Engineer: The target is a bacterial cytochrome c domain-containing protein: MQRLNGMFGLAALGWVASFSALPAAAQALNERLQTCAACHGEDGNSKMEKIPSLAGQPEFFVLNQLVLMRENVRQVEQMMSFVKDLKDEEIQGLAQHYAGLKPMPTDETVDPALVKRGAELAQRLRCASCHGDGLEGREQMPRLARQRIDYMFEAMQAFRDNRRSGADTAMTAVIVGVSDQDLLALAHYASTK

The starting nanobody is: QGQLVESGGGLVQPGGSLRLSCADAGSFFLNDILAWYRQAPGKERELVARILALSFTLYADFVKGRFTISRDNAKSTLYLQMNSLKPEDTAMYYCARTAGGPSGSHEYWGQGTRVTVSA

Predicted complex (target, then binder):
């Protein structure tokens, strides 16, 4: 028995040596994703107040925003410590990851009267001309469909009021002079798409 | 939001270098996506490189390590530095800009500059 075990022991050692370590870049990205998921959701659909969902966001939108935040051009206090040390490869990997996830409806209560008002406003303001007919987003223009109402409302207020550092001036121009009530209606409408 | 005008093309020997420029009379915005494309005779137009916010760059696999895209927002100019040129790099090179505006998103193209790589 033990003499046969010595001969078979050499064969067993060969199998232990067959495991390849994951590339360091892949392990680093996985750790970043776990950190992001704590707030943005495991599936990229946020259930935290004013924390946006990232699932199904256009890759180049996510990439641009992470770069702007890492370089302190877009200042989002809650995000800054998490993005400041991202490598370019990690930013690209995060953007690709979230772009491939499925967006889910928000968990917020939707007001049908605001949805109806928001639909009329969105058509008048031509939101679809940049964000797509389903408000799905494109290139550097974000998906609005199924995004959190509270996040969209606050983001649009910040654009309108020039409080968002690194903001795209086109969005500010589109919603200049739009009341808070109408911005809220737009957010309710967009969330249902 | 003007016309994009490419320059810097020409005839060059294999292994040589060229620097392409693309100027716009208007301004580049922070979130604009800028790119170089190329089209060889009888081929479809293909992406060469993209540059996103704050000079974040993406390259097609075939040009990695040989070409460098850059932008100068103060001059509203996009560049492509092409080194170690090969005959297969012979093409018309186009710059492109994707931008949002009051009437929606727009894609602007230049007329192109020719690059010929031959012995």
């Amino acid at each position: 028995m033990q003499r046969l075990n010595g001969m078979f022991g050499l064969a067993a050692l060969g199998w232990v040596a067959s495991f390849s370590a994951l590339p360091a870049a892949a392990q680093a990205l996985n750790e970043r994703l776990q950190t992001c998921a704590a707030c943005h959701g495991e599936d990229g659909n946020s259930k935290m107040e004013k924390i946006p969902s990232l699932a199904g966001q256009p890759e180049f939108f996510v990439l641009n925003q992470l770069v702007l935040m890492r370089e302190n051009v877009r200042q989002v206090e809650q995000m800054m410590s998490f993005v400041k040390d991202l490598k370019d490869e990690e930013i690209q990997g995060l953007a690709q990851h979230y772009a491939g996830l499925k967006p889910m409806p928000t968990d917020e209560t939707v007001d049908p009267a605001l949805v109806k008002r928001g639909a009329e406003l969105a058509q008048r303001l031509r939101c679809a001309s940049c964000h797509g007919d389903g408000l799905e987003g494109r290139e550097q223009m974000p998906r609005l469909a199924r995004q959190r109402i509270d996040y969209m409302f606050e983001a649009m207020q910040a654009f309108r009021d020039n409080r968002r550092s690194g903001a795209d001036t086109a969005m500010t121009a589109v919603i200049v002079g739009v009341s808070d009530q109408d911005l809220l209606a737009l957010a309710h409408y967009a969330s249902t798409k | 939001q003007g016309q994009l005008v490419e320059s810097g093309g020409g005839l060059v020997q294999p292994g040589g270098s060229l620097r392409l420029s693309c100027a716009d009379a208007g301004s580049f915005f922070l979130n604009d996506i800028l790119a170089w494309y190329r089209q060889a005779p009888g081929k479809e137009r293909e992406l060469v490189a993209r540059i996103l916010a704050l000079s974040f760059t993406l390259y097609a696999d075939f040009v990695k390590g040989r070409f460098t895209i850059s932008r100068d927002n103060a001059k509203s100019t996009l560049y492509l530095q092409m080194n170690s040129l090969k005959p297969e790099d012979t093409a018309m090179y186009y710059c492109a800009r994707t931008a949002g505006g009051p009437s929606g998103s727009h894609e602007y193209w230049g007329q192109g500059t020719r690059v010929t790589v031959s012995a």

Analyst: Every structure and effect on binding here is a computed prediction, not a measurement.

Engineer: With each chain numbered sequentially, the first step is Ile33Leu+Ala99Trp+Ser105Leu in the binder. Ile33 rests against the target's Phe60, Glu139 and Gln140, Ala99 grazes its Gln140, and Ser105 meets its Cys130. Is this variant a weaker or stronger partner?

Analyst: Far weaker, the prediction says. No reliable bound arrangement emerges, so contacts cannot show which change is responsible. The starting design remains the current lead.

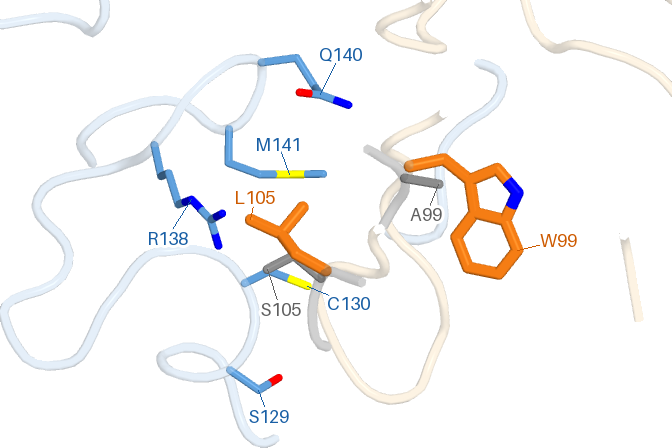
Ser105Leu and Ala99Trp near target Cys130, Arg138 and Gln140, with old side chains gray, new ones orange and target residues blue. The close-ups each come from a single predicted structure, whose polar contacts are dashed; only those that persist from model to model count as bonds in the text.

Engineer: Pro102, in CDR3, just reaches target Arg126. Would you expect Pro102Ile to help engagement?

Analyst: No, it is predicted to hinder it severely, leaving the binder's placement uncertain. Isoleucine branches next to the backbone, which may not suit this loop.

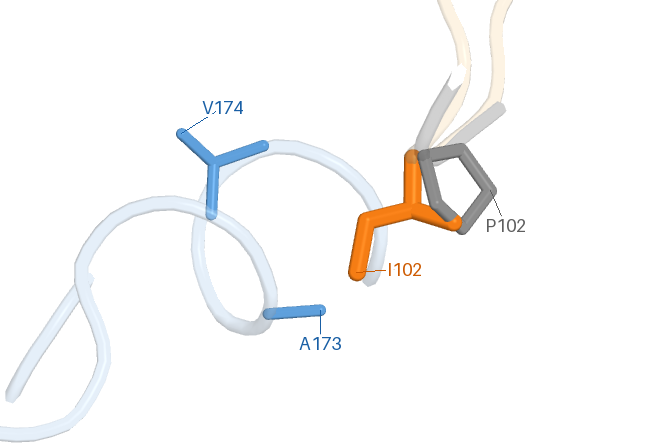
Pro102Ile beside target Ala173 and Val174.

Engineer: Leu58 contacts target Gln92, and Gly101 brushes target Cys130 and Ala170. Would Leu58Asn+Gly101Phe make a stronger or weaker candidate?

Analyst: Much weaker as modelled, with no convincing complex. Lost packing or a ring crowding CDR3 could each be the cause.

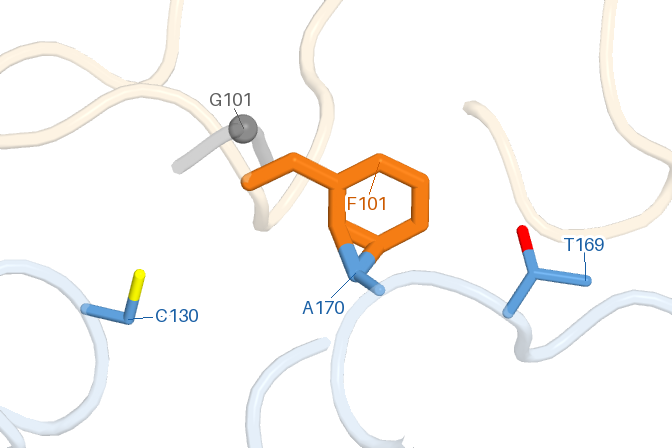
Gly101Phe with target Cys130, Thr169 and Ala170.

Engineer: Arg50, in CDR2, lies against target Phe60, while Pro102 skims target Arg126. Tell me whether Arg50His+Pro102Leu leaves binding better or worse.

Analyst: Better, by prediction, and this becomes the current lead. His50 keeps the Phe60 contact, and Leu102 reaches the target's hydrophobic Ala173 and Val174. Either could help, although binder Glu107 now sits near the like-charged target Glu139.

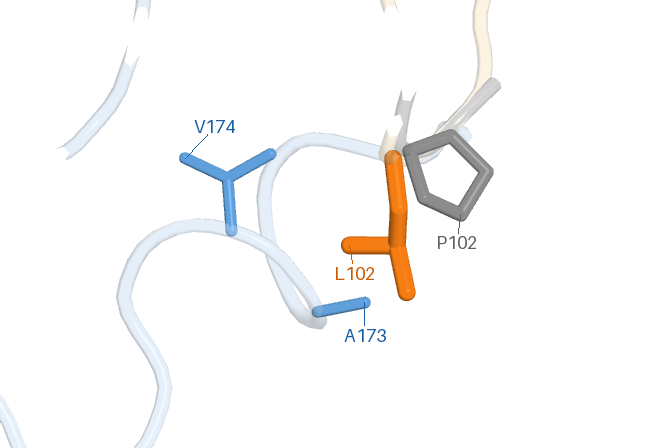
Pro102Leu beside target Ala173 and Val174.

Engineer: His50 touches the target's Phe60, and Leu52 its Phe60, Leu63 and Asn64. Thr98 meets its Glu139 and makes a backbone hydrogen bond to its Gln140. Is His50Trp+Leu52Gln+Thr98Tyr a weaker or stronger partner?

Analyst: Far weaker in the prediction, without a dependable placement. Larger rings may crowd the interface, or polar glutamine may suit the hydrophobic patch poorly.

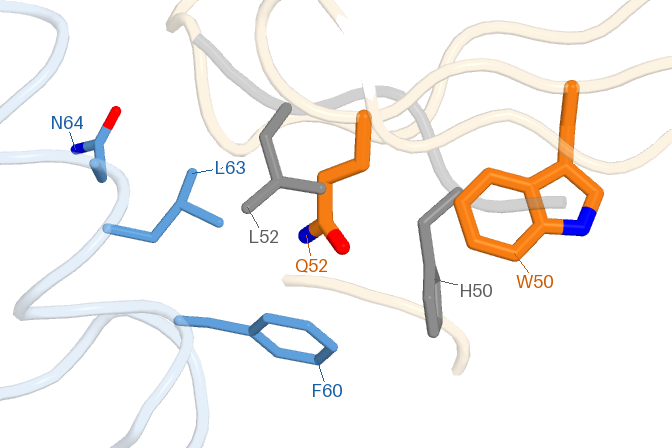
Leu52Gln and His50Trp with target Phe60, Leu63 and Asn64.

Engineer: Ile33, in CDR1, spans target Phe60, Glu139 and Gln140, and Gly100 grazes target Cys130 and Ala170. Would you expect Ile33Leu+Gly100Thr to help?

Analyst: No, it is expected to hinder binding greatly, and no clear complex emerges. Both variants containing Leu33 fare badly, suggesting that isoleucine's shape matters, but neither isolates it.

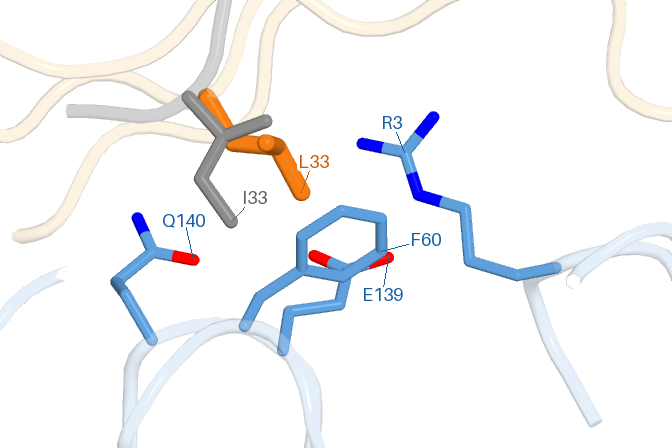
Ile33Leu with target Phe60, Glu139 and Gln140.

Engineer: His50 sits against target Phe60. Would the reversal His50Arg make a stronger or weaker candidate?

Analyst: Weaker, as computed, so histidine stays. Arginine still touches Phe60, and binder Glu107 is no longer near target Glu139, so the contacts don't explain the drop. A compact ring may simply fit Phe60 better than a long, charged chain.

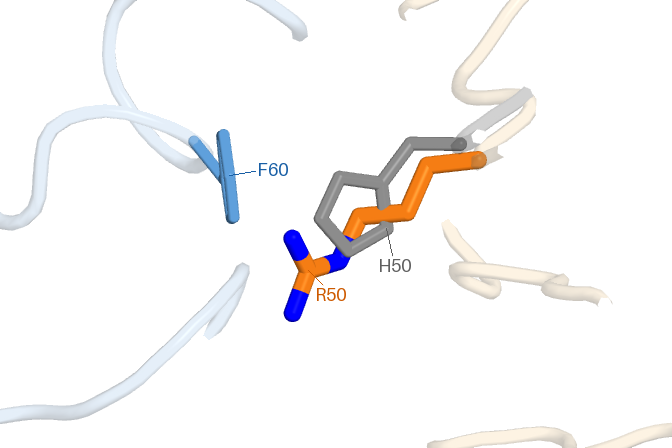
His50Arg beside target Phe60.

Engineer: Leu54 nestles among target Val67, Leu68, Glu71 and Val73, while Gly100 brushes target Cys130 and Ala170. Tell me whether Leu54Ile+Gly100Asn binds better or worse than the current lead.

Analyst: Far worse, by prediction, with no settled placement. Altered branching could spoil the fit at 54, or CDR3 may need glycine's flexibility.

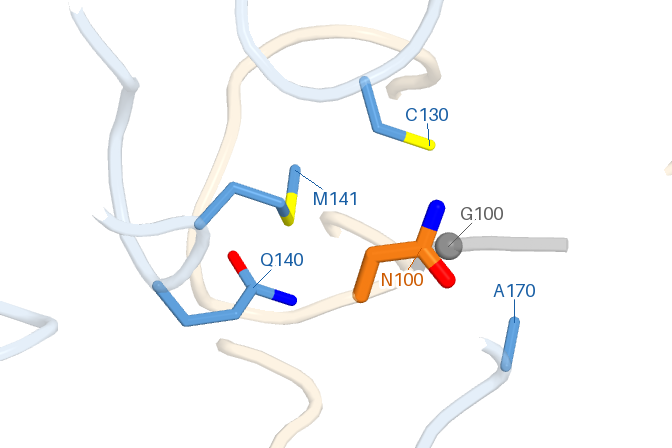
Gly100Asn, overlaid on the earlier design's pose, near target Cys130, Met141 and Ala170.

Engineer: Ile33 contacts target Phe60, Glu139 and Gln140, and Gly104 skims target Ser129 and Cys130. Is Ile33Tyr+Gly104Trp a weaker or stronger partner?

Analyst: Much weaker as modelled, and the binding geometry is unresolved. Both changes add bulky rings where there may be little room.

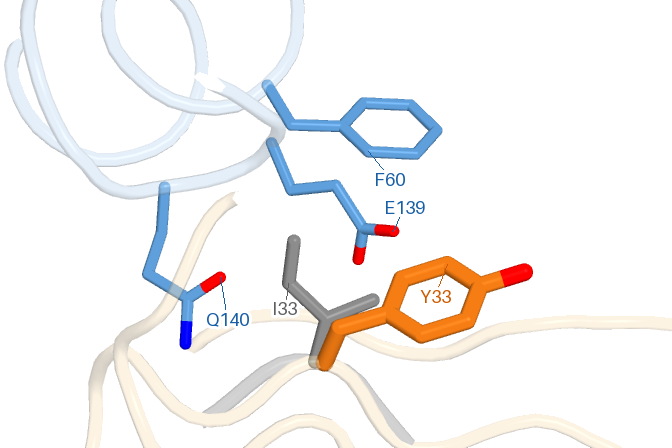
Ile33Tyr, overlaid on the earlier design's pose, near target Phe60, Glu139 and Gln140.

Engineer: Thr57 has no lasting target contact, and Leu102 touches target Ala173 and Val174. Ser105 meets the target's Cys130 and hydrogen-bonds to its Arg138 and, backbone to backbone, its Ser129. Would you expect Thr57Ala+Leu102Pro+Ser105Leu to help?

Analyst: Yes, it is predicted to help, and it becomes the current lead. Pro102 makes a backbone hydrogen bond to target Arg126. Leu105 keeps the Ser129 bond and lies against target Cys130, Arg138, Glu139 and Met141. That broader packing may explain the gain, though three changes come together.

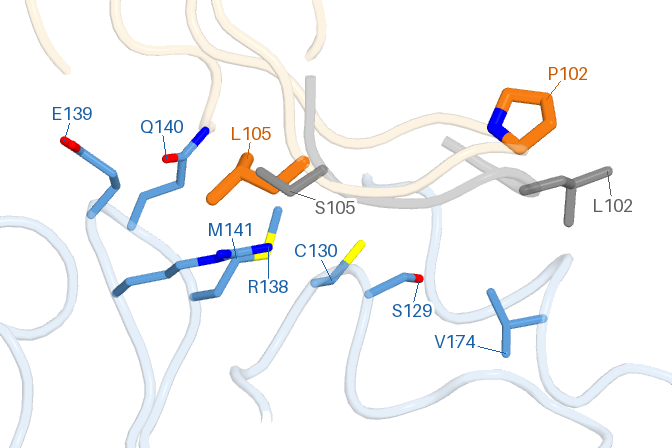
Ser105Leu and Leu102Pro with target Cys130, Arg138, Met141 and Val174.

Engineer: With Leu105 covering that patch around target Cys130, would Leu105Ser alone make a stronger or weaker candidate?

Analyst: Weaker, the prediction says. Serine keeps the backbone bond and the Cys130 contact but loses the packing against target Arg138, Glu139 and Met141. Binder Asn31 also loses its bond to target Gln140. This isolates a benefit of leucine, probably from burying more nonpolar surface.

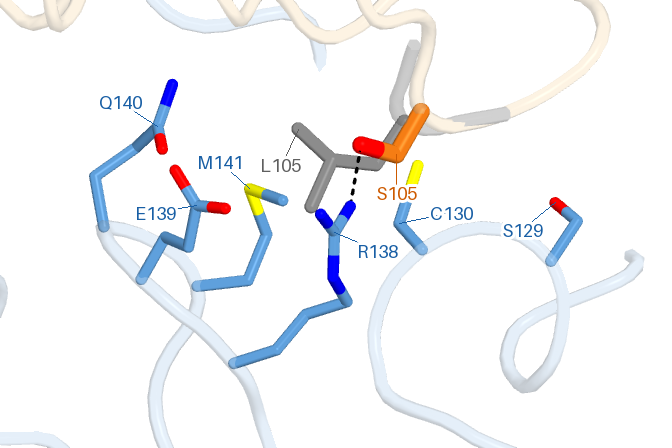
Leu105Ser with target Ser129, Cys130, Arg138 and Met141.

Engineer: Phe29 grazes target Asp168 and Thr169, and Leu58 now only brushes target Phe60, Leu63 and Gln92. Tell me whether Phe29Glu+Leu58His leaves binding better or worse.

Analyst: Far worse as computed, with no trustworthy complex. Glutamate may repel Asp168, or either original residue may support the binder's loops.

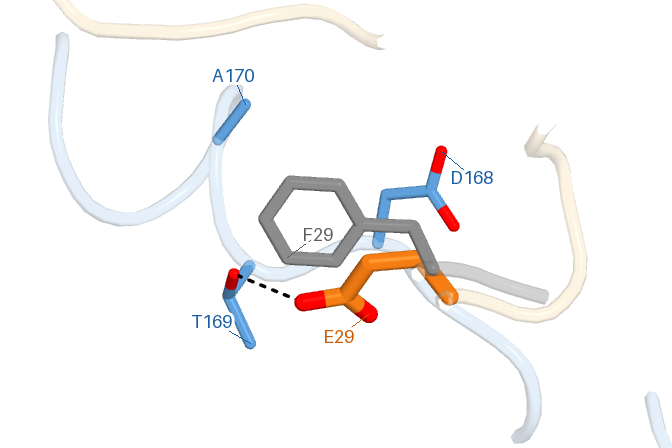
Phe29Glu near target Asp168, Thr169 and Ala170.

Engineer: Leu30 skims target Val73 and Gly166, while Phe56 rests on target Leu63, Val67, Asp88 and Ile91. Is Leu30Arg+Phe56Arg a weaker or stronger partner?

Analyst: Much weaker, by prediction, and its placement is unclear. Despite Asp88, the surface under position 56 is mostly hydrophobic and probably accommodates a charge poorly, though Arg30 may contribute.

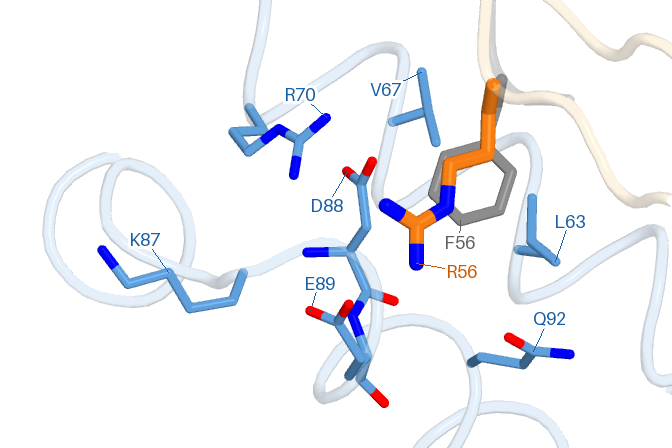
Phe56Arg, overlaid on the earlier design's pose, near target Leu63, Val67, Arg70 and Asp88.

Engineer: Ala53 touches target Asn64, Val67 and Leu68, with a backbone hydrogen bond to Asn64. Gly100 grazes target Cys130, Met141 and Ala170. Would you expect Ala53Tyr+Gly100Phe to help?

Analyst: No, a large loss is predicted, with no reliable arrangement. Either site may be too tight for a ring.

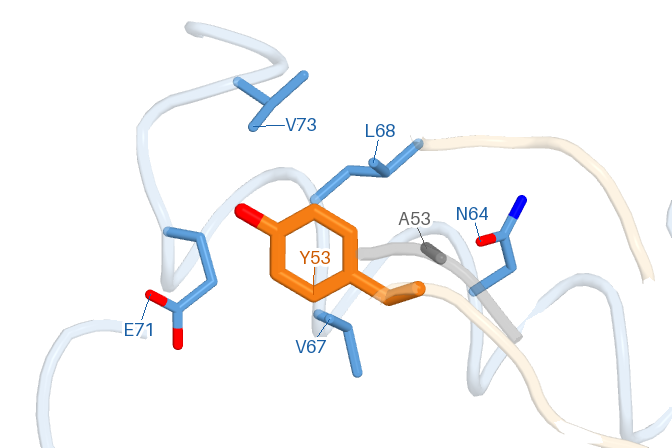
Ala53Tyr with target Asn64, Val67 and Leu68.

Engineer: Leu30 lightly contacts target Val73 and Gly166. Would Leu30Ile make a stronger or weaker candidate?

Analyst: Neither; predicted binding is about equal, and the current lead stays. Ile30 picks up target Leu68, so this position seems to accept either hydrophobic shape.

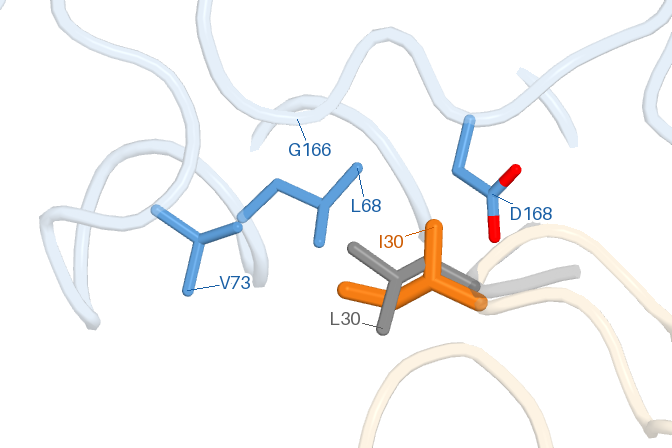
Leu30Ile near target Leu68, Val73 and Gly166.

Engineer: Leu30 has those same light contacts, Asn31 makes a backbone hydrogen bond to target Gln140, and Leu105 covers the target's Cys130 patch. Tell me whether Leu30His+Asn31Tyr+Leu105Ser binds better or worse.

Analyst: Far worse as modelled, without a credible complex. Ser105 alone costs less, so the CDR1 changes probably add to the damage.

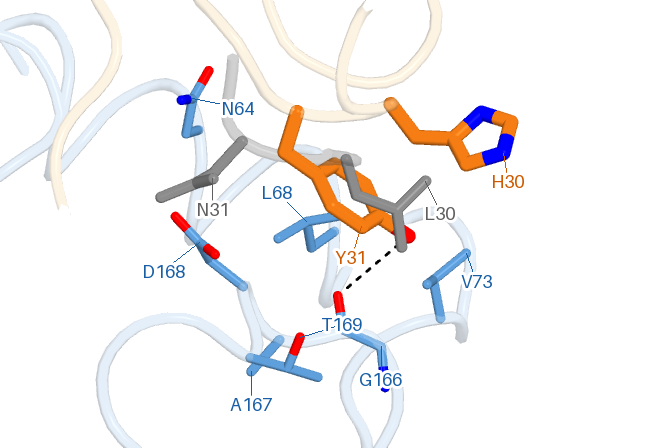
Asn31Tyr and Leu30His near target Asn64, Leu68, Gly166 and Asp168.

Engineer: Phe56 lies across target Leu63, Val67, Asp88 and Ile91. Is Phe56Asn a weaker or stronger partner?

Analyst: Far weaker, the prediction says. This change alone leaves the placement uncertain, probably because a small polar amide cannot cover the hydrophobic helical surface as the ring does.

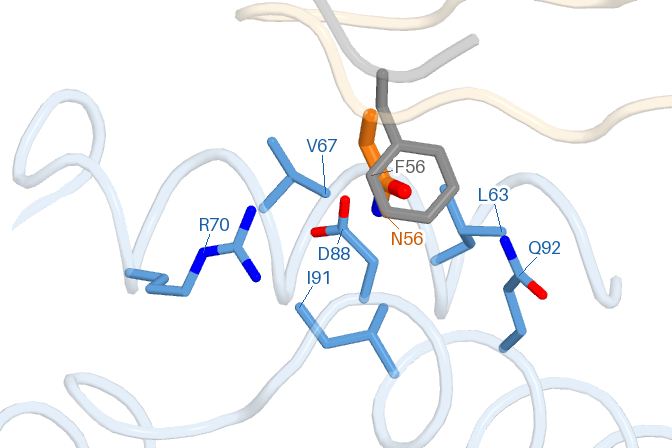
Phe56Asn with target Leu63, Val67, Asp88 and Ile91.

Engineer: Leu52 sits against target Phe60, Leu63 and Asn64. Would you expect Leu52Phe to help?

Analyst: Yes, it is predicted to help, and it becomes the current lead. Phe52 touches the same residues, perhaps filling the space more fully and pairing its ring with Phe60. Nearby, binder Leu30 gains target Leu68, while binder Ala53 loses packing against target Asn64 and Val67.

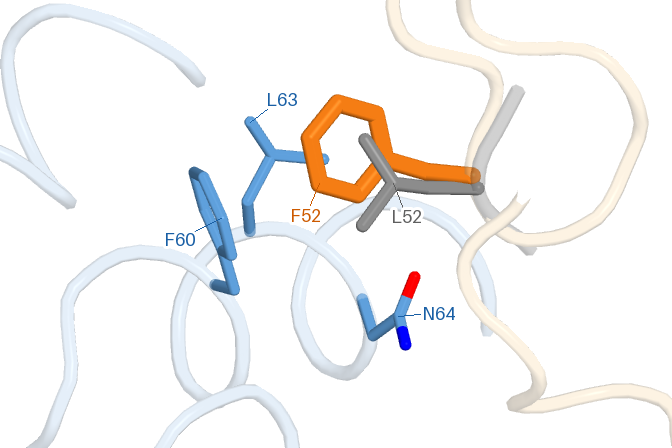
Leu52Phe with target Phe60, Leu63 and Asn64.

Engineer: Which design is best overall?

Analyst: That one, carrying Arg50His+Leu52Phe+Thr57Ala+Ser105Leu relative to the start. Its modelled interface is confident and its predicted binding far better: QGQLVESGGGLVQPGGSLRLSCADAGSFFLNDILAWYRQAPGKERELVAHIFALSFALYADFVKGRFTISRDNAKSTLYLQMNSLKPEDTAMYYCARTAGGPSGLHEYWGQGTRVTVSA

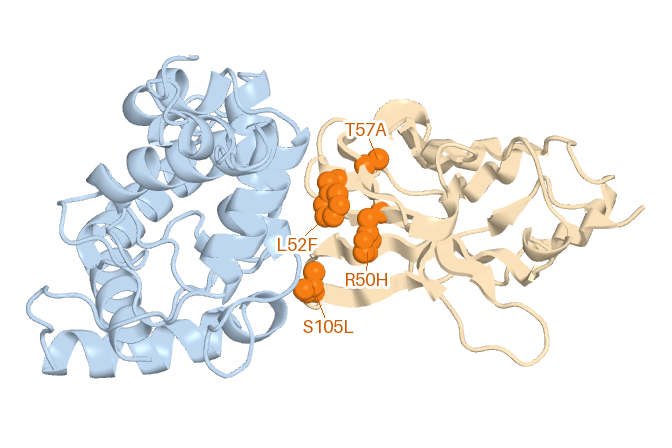
The whole final complex, with the target pale blue, the binder pale orange and side chains that differ from the start as orange spheres.

Engineer: What does this target want from a binder?

Analyst: The predictions favor CDR2 rings against the target's helices: His50 and Phe52 on its Phe60, and Phe56 across its Leu63, Val67 and Ile91. In CDR3 they favor hydrophobic Leu105 over serine beside target Cys130 and Met141.

Binder Ile33 and Leu54 add packing, while Asn31, Ala53, Thr98, Pro102 and Leu105 supply backbone hydrogen bonds. Position 30 accepts leucine or isoleucine, and Ala57 has no demonstrated benefit of its own.

The predictions disfavor a small polar residue at 56 and isoleucine at 102. Less certainly, because the changes come in groups, they also disfavor replacing Ile33 or the CDR3 glycines, putting bulky rings at 53 or 99, and swapping hydrophobic contacts for charges.